The target was the FAD assembly factor SdhE.

Target sequence: MIVETSEARLKRMRMRSWRRGTKEMDLILGPWADEMLASLDEATLTLYDALLEENDQDLYLWVSGALPCPEVYAELLTTIAHFARSRHLNVRA

Starting nanobody, numbered sequentially along its chain: QLQLVESGGGLVQAGGSMRLSCAASRNVEDFTMGWHRQAPGKQRELVAKILLKIAGYADSVKGRFTISRDNTKNTVYLQMNSLKVEDTAVYYCAAKDYSLKETYWGQGTQVTVSS

This is the structural model for those sequences.
């Protein structure tokens, strides 16, 4: 088991946010990570880390509102989607 | 045009608590709301921010400060517990509109923590 420092975890999570399988998901998650990750509390960081392991197709359907997301992610994904729309990305709600 | 007015500052002993309020002149539900502070001789620094229900904090205040908002009153709060002398600063309310790339600032409220 590898033990990550806080700094290494944030760097990994930022990298994973920007290196998705689609440009759309890069632009949804990457700027969110740049804006929020360093300030989030441990519970929210842990939840976002779990979200990063979800596949891009599910993430996009959840963020766009085309399918309901798992309840655990609802508040986080609502906020991520809102942030994307405030940056004028074409993300359906 | 958006106006922000801070209140609640003052003098408090170390270990004490204080709550700051920031009243906005109109609805700010879609803004990232935040508190920043500036101590004498130092640069302004982020203390806390909130977008919808997701809050973030500077490392120096995590576990001691809580940001919250009441959209029905267009008001944002900063609950400060376990205050330290190094928390002494002018605290500024900020509202950031990412679509316009604009940041609105209040005039600030002084918080002084005495040992």
């Amino acid at each position: 088991m590898i033990v990550e420092t806080s700094e290494a975890r944030l760097k990994r999570m930022r990298m994973r946010s920007w290196r998705r399988g689609t440009k759309e998901m890069d632009l949804i998650l990457g700027p969110w990570a740049d804006e929020m990750l360093a300030s989030l509390d441990e519970a929210t960081l842990t939840l976002y880390d779990a979200l990063l392991e979800e596949n891009d197709q599910d993430l996009y359907l959840w963020v766009s509102g085309a399918l309901p997301c798992p309840e655990v992610y609802a508040e986080l994904l609502t906020t991520i989607a809102h942030f994307a729309r405030s940056r004028h990305l074409n993300v359906r709600a | 045009q958006l106006q922000l007015v801070e209140s609640g500052g003052g003098l408090v002993q170390a270990g004490g608590s204080m709550r700051l309020s920031c009243a906005a002149s109109r609805n700010v539900e879609d803004f990232t709301m935040g508190w920043h502070r500036q101590a004498p001789g130092k640069q302004r620094e982020l203390v806390a921010k909130i977008l919808l229900k997701i809050a973030g904090y500077a490392d120096s205040v995590k576990g001691r400060f809580t940001i919250s908002r009441d959209n029905t009153k267009n008001t944002v709060y900063l609950q400060m517990n376990s205050l330290k002398v190094e928390d002494t600063a002018v605290y500024y309310c900020a509202a950031k509109d990412y679509s316009l790339k604009e940041t609105y600032w209040g005039q600030g409220t002084q918080v002084t923590v005495s040992s």

All structures and binding effects described here were computed, not measured.

## Variant 1: Leu51 to Phe

The binder's Leu51, which lay in CDR2 against target Thr79 and Phe83, became Phe. Predicted affinity declined sharply, and no reliable pose emerged. The larger ring may have been hard to accommodate in this particular sequence. The starting nanobody remained the working design.

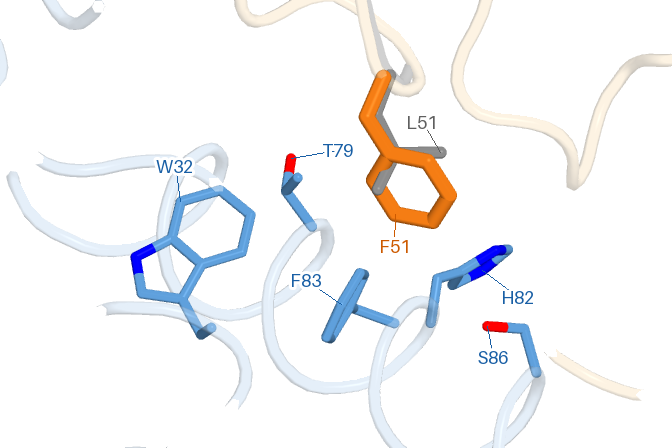
Leu51 to Phe is shown with the old side chain gray, the new one orange, and target residues including Thr79 and Phe83 blue. The close-ups each come from a single predicted structure, whose polar contacts are dashed; some don't hold up in repeat predictions, and the text doesn't count them.

## Variant 2: Ile54 to Leu

Leu replaced CDR2 Ile54, which touched target Glu75 and Thr79. So edited, the nanobody was predicted to bind less strongly. Leu kept target Thr79 but traded Glu75 for Trp32, Met36 and Leu40. Elsewhere, binder Lys96 gained a salt bridge to target Glu35, while framework Lys62 lost its hydrogen bond to the backbone of target Leu40. Moving the side chain's branch point may have reseated the loop unfavorably.

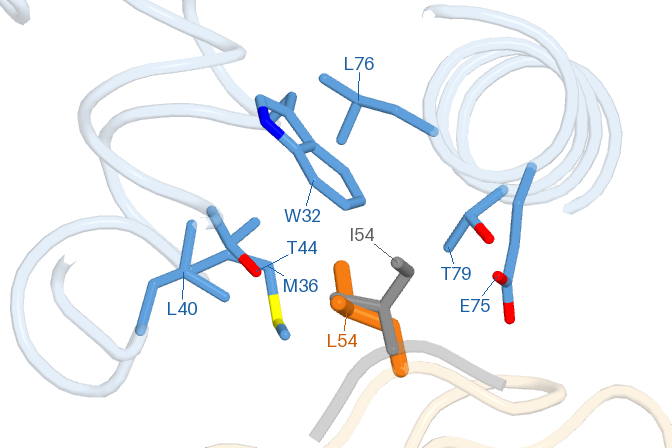
Ile54 to Leu is shown near target Trp32, Met36, Leu40, Glu75 and Thr79.

## Variant 3: Positions 30 and 51

Asp30 to Asn altered a CDR1 residue hydrogen-bonded to target His82, and Leu51 to Trp enlarged the side chain facing target Thr79 and Phe83. Against the working design, the pair greatly lowered predicted affinity. The complex could not be modelled reliably, perhaps because of the bulky indole.

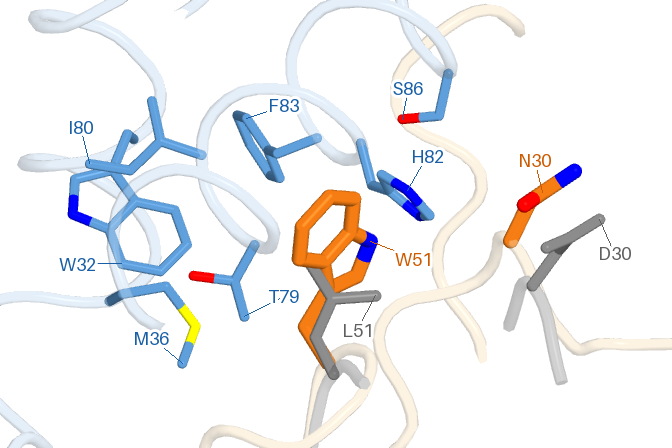
Leu51 to Trp and Asp30 to Asn appear beside target Thr79, His82 and Phe83.

## Variant 4: Asp30 to Asn

Asp30 to Asn alone removed the charge facing target His82. Predicted binding came out about equal, and the working design kept Asp. Asn preserved the hydrogen bond and also rested against the histidine. The charge therefore seemed dispensable, pointing to Trp51 as the problem in variant 3.

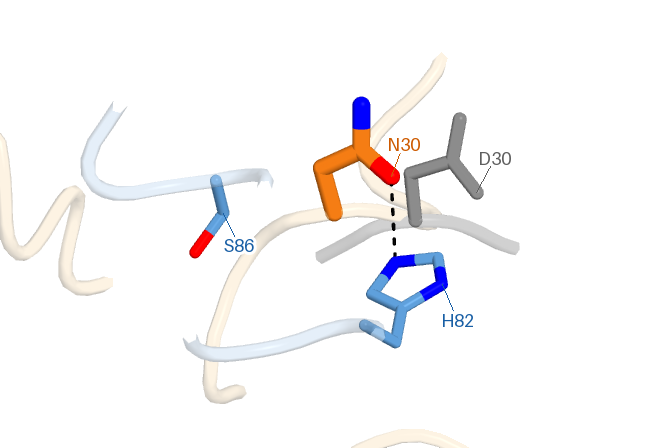
Asp30 to Asn is shown with target His82 and Ser86.

## Variant 5: Positions 29 and 98

Glu29 to Ile changed a CDR1 residue with no stable target contact. Tyr98 to His changed a CDR3 residue that lay against target Glu35 and Phe83 and hydrogen-bonded to the former. In simulations, this variant was predicted to bind more favorably, and it became the working design.

The Ile29 backbone hydrogen-bonded to target His82. His98 kept the packing without the hydrogen bond, and binder Lys96 formed a salt bridge with target Glu35. The smaller ring may have suited that pairing, although either substitution could have contributed.

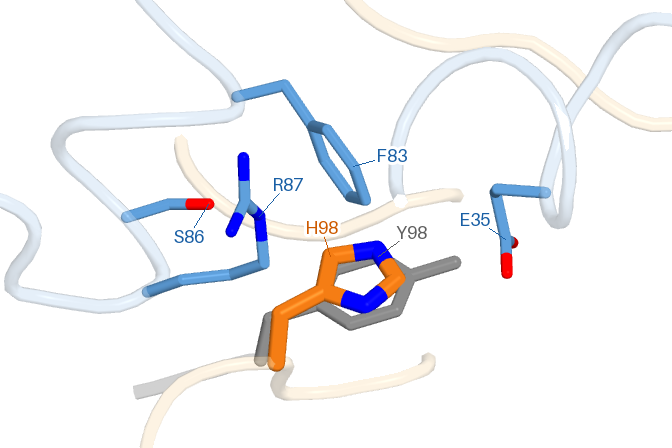
Tyr98 to His appears among target Glu35, Phe83, Ser86 and Arg87.

## Variant 6: Positions 51, 99 and 102

Leu51 to Phe, facing target Thr79 and Phe83, returned alongside Ser99 to Gly and Glu102 to Arg in CDR3. Ser99 shared a backbone hydrogen bond with target Ser86 and touched His88; Glu102 had no lasting target contact. Predicted affinity improved, and all three substitutions were carried forward.

Phe51 spread across target Thr79, His82, Phe83 and Ser86. Gly99 kept the backbone bond, Arg102 remained unengaged, and binder His98 reached target Arg87. Since Phe51 had fared badly in variant 1, its fit probably depended on the other substitutions made here or in variant 5.

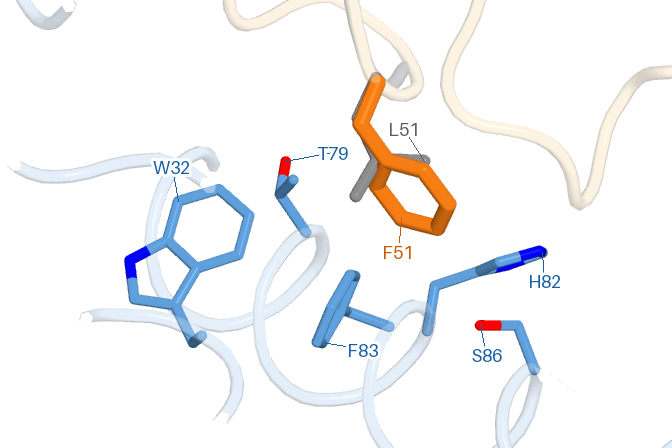
Leu51 to Phe is shown against target Thr79, His82, Phe83 and Ser86.

## Variant 7: His98 to Tyr

Binder His98, in contact with target Glu35, Phe83 and Arg87, reverted to Tyr. This nanobody was predicted to bind far less strongly. Tyr retained those contacts and regained the hydrogen bond to Glu35, so the contacts did not explain the loss. The reversion did isolate a preference for His in this background.

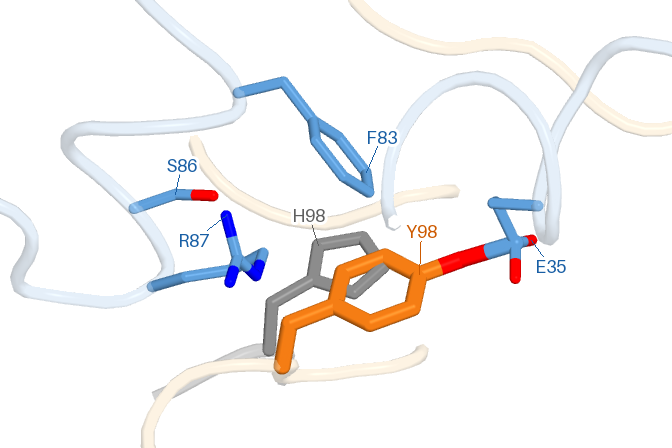
His98 to Tyr is shown with target Glu35, Phe83 and Arg87.

## Variant 8: Positions 32, 51 and 57

Thr32 to Met enlarged a CDR1 residue that grazed target Glu35 and Phe83. Phe51 to Val removed the ring lying along the target helix, and Tyr57 to Glu changed a CDR2 residue backbone-bonded to target Ser39. Together they lowered predicted affinity far below the working design's, leaving no dependable pose. Val was plausibly too short to cover the helix, but its effect was not isolated.

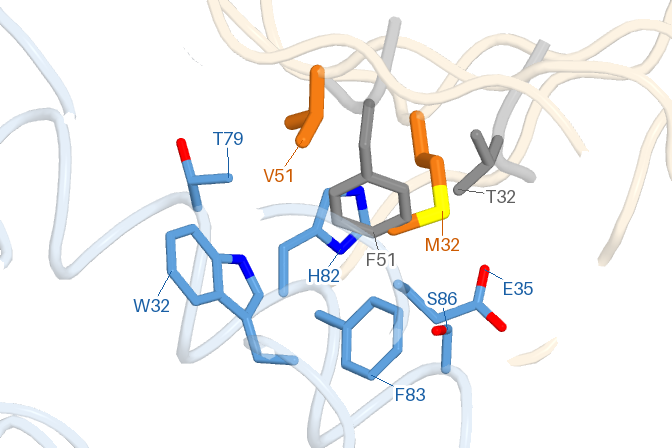
Phe51 to Val and Thr32 to Met appear near target Glu35, Thr79 and Phe83.

## Variant 9: Positions 52, 98 and 99

Leu52 to Gln changed a CDR2 residue resting on target Thr79 and His82. His98 to Ile removed the ring beside target Glu35, Phe83 and Arg87, and Gly99 to Tyr added one at the backbone bond to target Ser86. Predicted binding came out much weaker.

Gln52 added a hydrogen bond to target His82, but Ile98 lost target Glu35, and Tyr99 left target Ser86 for Asn90. The new bonds apparently could not compensate for disturbing CDR3.

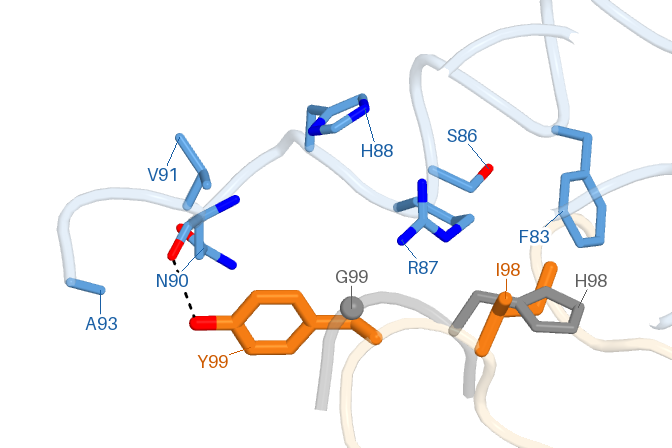
His98 to Ile and Gly99 to Tyr appear with target Phe83, Ser86, Arg87 and Asn90.

## Variant 10: Gly56 to Ala

CDR2 Gly56, which only brushed target Met36, Ser39 and Leu40, became Ala. The variant was computed to bind far less favorably than the working design. Ala pressed against target Ser39, and the pose shifted. Even a methyl group may have been too much at this close approach.

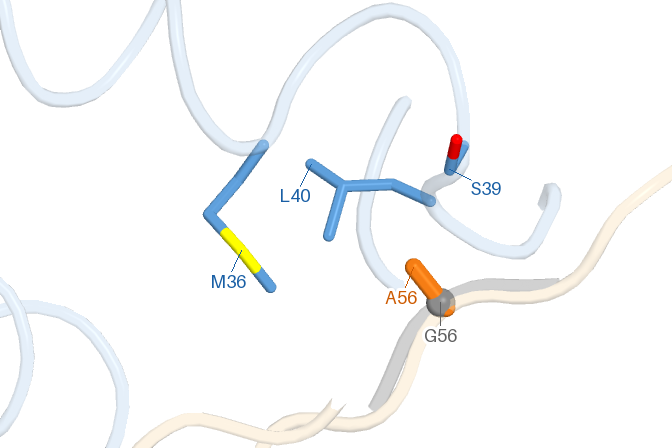
Gly56 to Ala is shown beside target Met36, Ser39 and Leu40.

## Variant 11: Positions 51, 98 and 99

Phe51 to Leu and His98 to Ser removed both rings touching target Phe83, while Gly99 to Ser changed the backbone partner of target Ser86. Predicted affinity fell steeply. Leu51 reached only target Thr79 and Phe83. Ser98 hydrogen-bonded to target Ser86 but lost the ring's packing, and Ser99 disengaged. Binder Ile54 also lost contacts it had acquired with target Trp32 and Leu76, suggesting a generally looser interface.

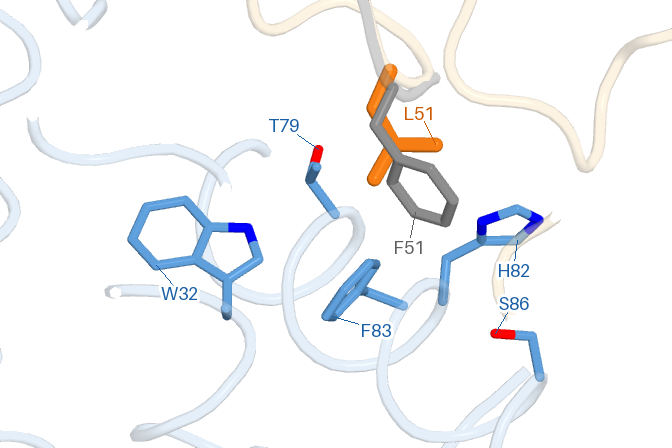
Phe51 to Leu is shown with target Thr79, His82, Phe83 and Ser86.

## Variant 12: Positions 51, 98 and 100

Phe51 to Leu and His98 to Ser were next joined by Leu100 to Gly, at a CDR3 residue touching target Asn90. The nanobody was predicted to bind much less strongly. Leu51 again covered less helix, Ser98 merely skimmed target Ser86 and Arg87, and Gly100 made no stable contact. With Gly99 retained this time, losing the two rings was the likeliest shared cause.

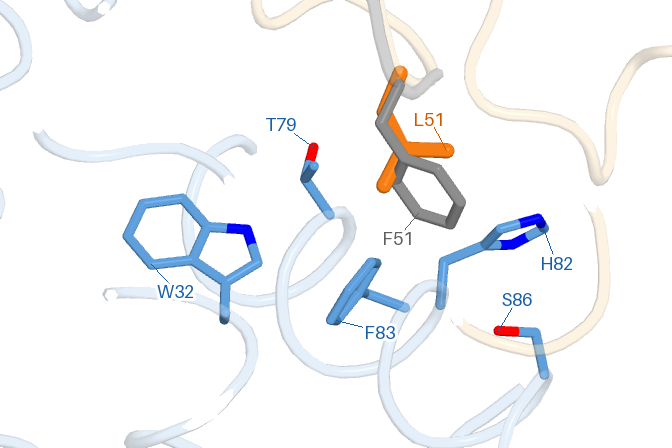
Phe51 to Leu appears near target Trp32, Thr79, His82 and Phe83.

## Variant 13: Positions 52, 54 and 96

Leu52 to Ile faced target Thr79 and His82; Ile54 to Leu faced target Trp32, Leu76 and Thr79; and Lys96 to Arg altered the CDR3 salt bridge to target Glu35. These substitutions greatly lowered predicted affinity from the working design's level.

Ile52 kept only target His82, and Leu54 only target Thr79. Arg96 preserved its bridge, but binder Lys49 lost its own to Glu35, and binder Asp30 lost its bond to His82. Chemically similar residues seemed to differ enough in shape to unsettle their neighbors.

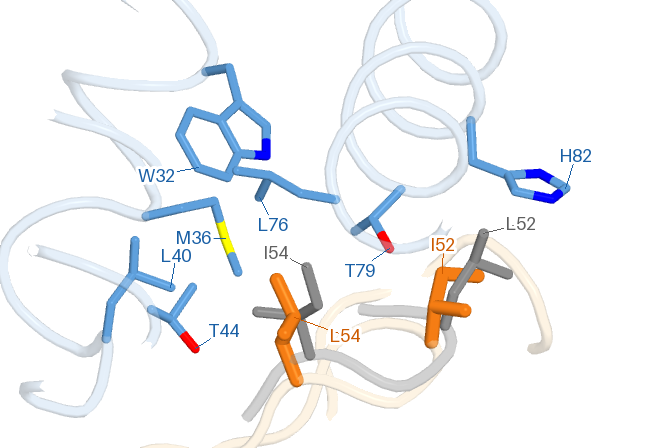
Ile54 to Leu and Leu52 to Ile appear with target Trp32, Leu76, Thr79 and His82.

## Variant 14: Positions 56, 57 and 97

Gly56 to Ile and Tyr57 to Arg changed the stretch whose backbone bonded to target Ser39. Asp97 to Ile replaced a CDR3 residue hydrogen-bonded to target Asn90. Computed binding came out far weaker, with no trustworthy pose. Given variant 10, crowding at position 56 probably contributed.

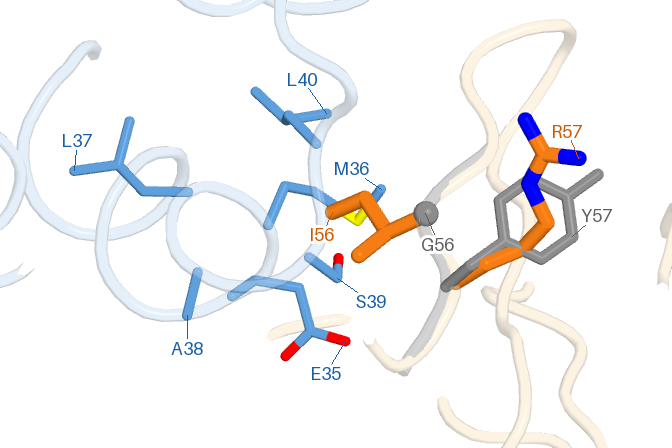
Gly56 to Ile and Tyr57 to Arg are laid onto the earlier design's pose near target Met36, Ser39 and Leu40.

## Variant 15: Leu52 to Gly

Leu52 to Gly removed the binder side chain resting on target Thr79 and His82. In simulations, the variant was predicted to bind more favorably, and it became the working design. Gly made no persistent target contact, so new contacts did not explain the gain. It may have relieved strain in CDR2.

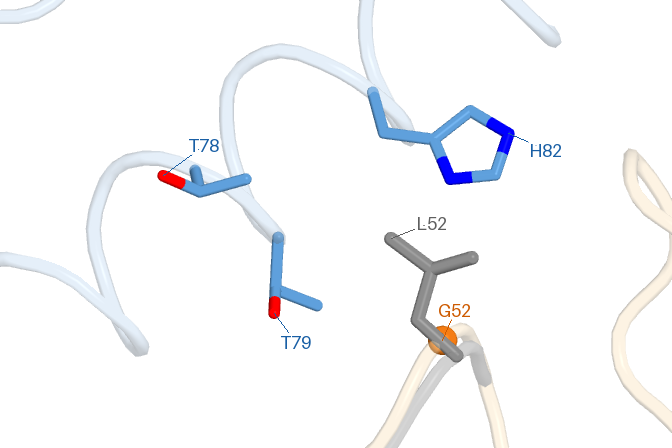
Leu52 to Gly is shown beside target Thr78, Thr79 and His82.

## Variant 16: Gly99 to Thr

Binder Gly99, the backbone partner of target Ser86, became Thr. Predicted affinity held roughly steady, and Gly was retained. Thr kept that bond and added hydrogen bonds to target Ser86 and His88. At target Glu35, binder Thr32 gained a hydrogen bond while Lys49 lost its salt bridge. Gains and losses may have cancelled.

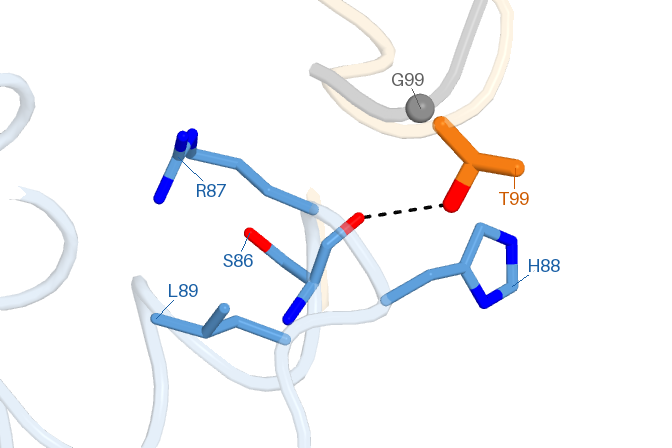
Gly99 to Thr is shown with target Ser86 and His88.

## Variant 17: Phe51 to His

His replaced binder Phe51, which covered target Thr79, His82, Phe83 and Ser86. The edited nanobody was predicted to bind far less strongly. His51 hydrogen-bonded to target His82 but lost Thr79 and Ser86, suggesting that a smaller, polar ring could not replace broad nonpolar packing.

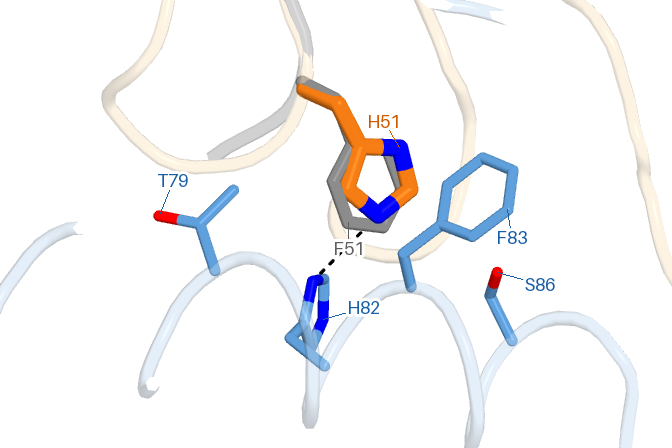
Phe51 to His appears against target Thr79, His82, Phe83 and Ser86.

## The final design and what SdhE favored

Variant 15 was the best overall, with predicted binding far better than at the start. It carried Glu29 to Ile, Leu51 to Phe, Leu52 to Gly, Tyr98 to His, Ser99 to Gly and Glu102 to Arg.

Final sequence: QLQLVESGGGLVQAGGSMRLSCAASRNVIDFTMGWHRQAPGKQRELVAKIFGKIAGYADSVKGRFTISRDNTKNTVYLQMNSLKVEDTAVYYCAAKDHGLKRTYWGQGTQVTVSS

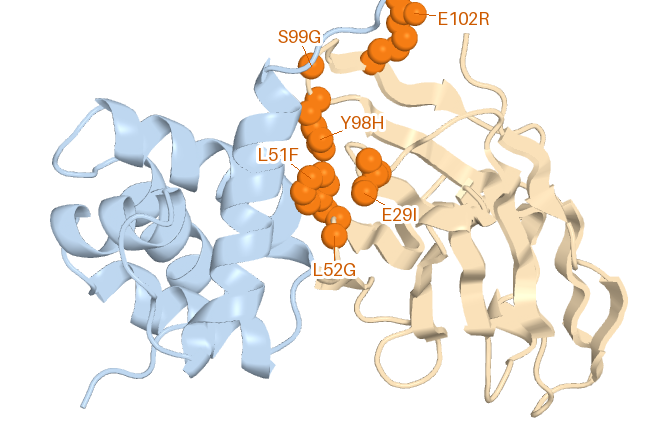
The final complex is shown with the target pale blue, the binder pale orange, and side chains that differ from the start as orange spheres.

The predictions favored two binder rings around target Phe83: His98 and Phe51, the latter only alongside other substitutions. They also favored beta-branched Ile54 against target Trp32, Leu76 and Thr79, and Gly at binder positions 52 and 56.

Polar contacts surrounded this core. Binder Lys49 and Lys96 supplied positive charge to target Glu35, and either Asp or Asn at position 30 could hydrogen-bond to target His82. The backbones of binder residues 57 and 99 paired with target Ser39 and Ser86, with Gly or Thr tolerated at 99.

The predictions argued against a side chain at 56, Leu at 54, a return to Tyr at 98, and smaller or more polar replacements once Phe51 was established. Extra hydrogen bonds did not make up for lost packing.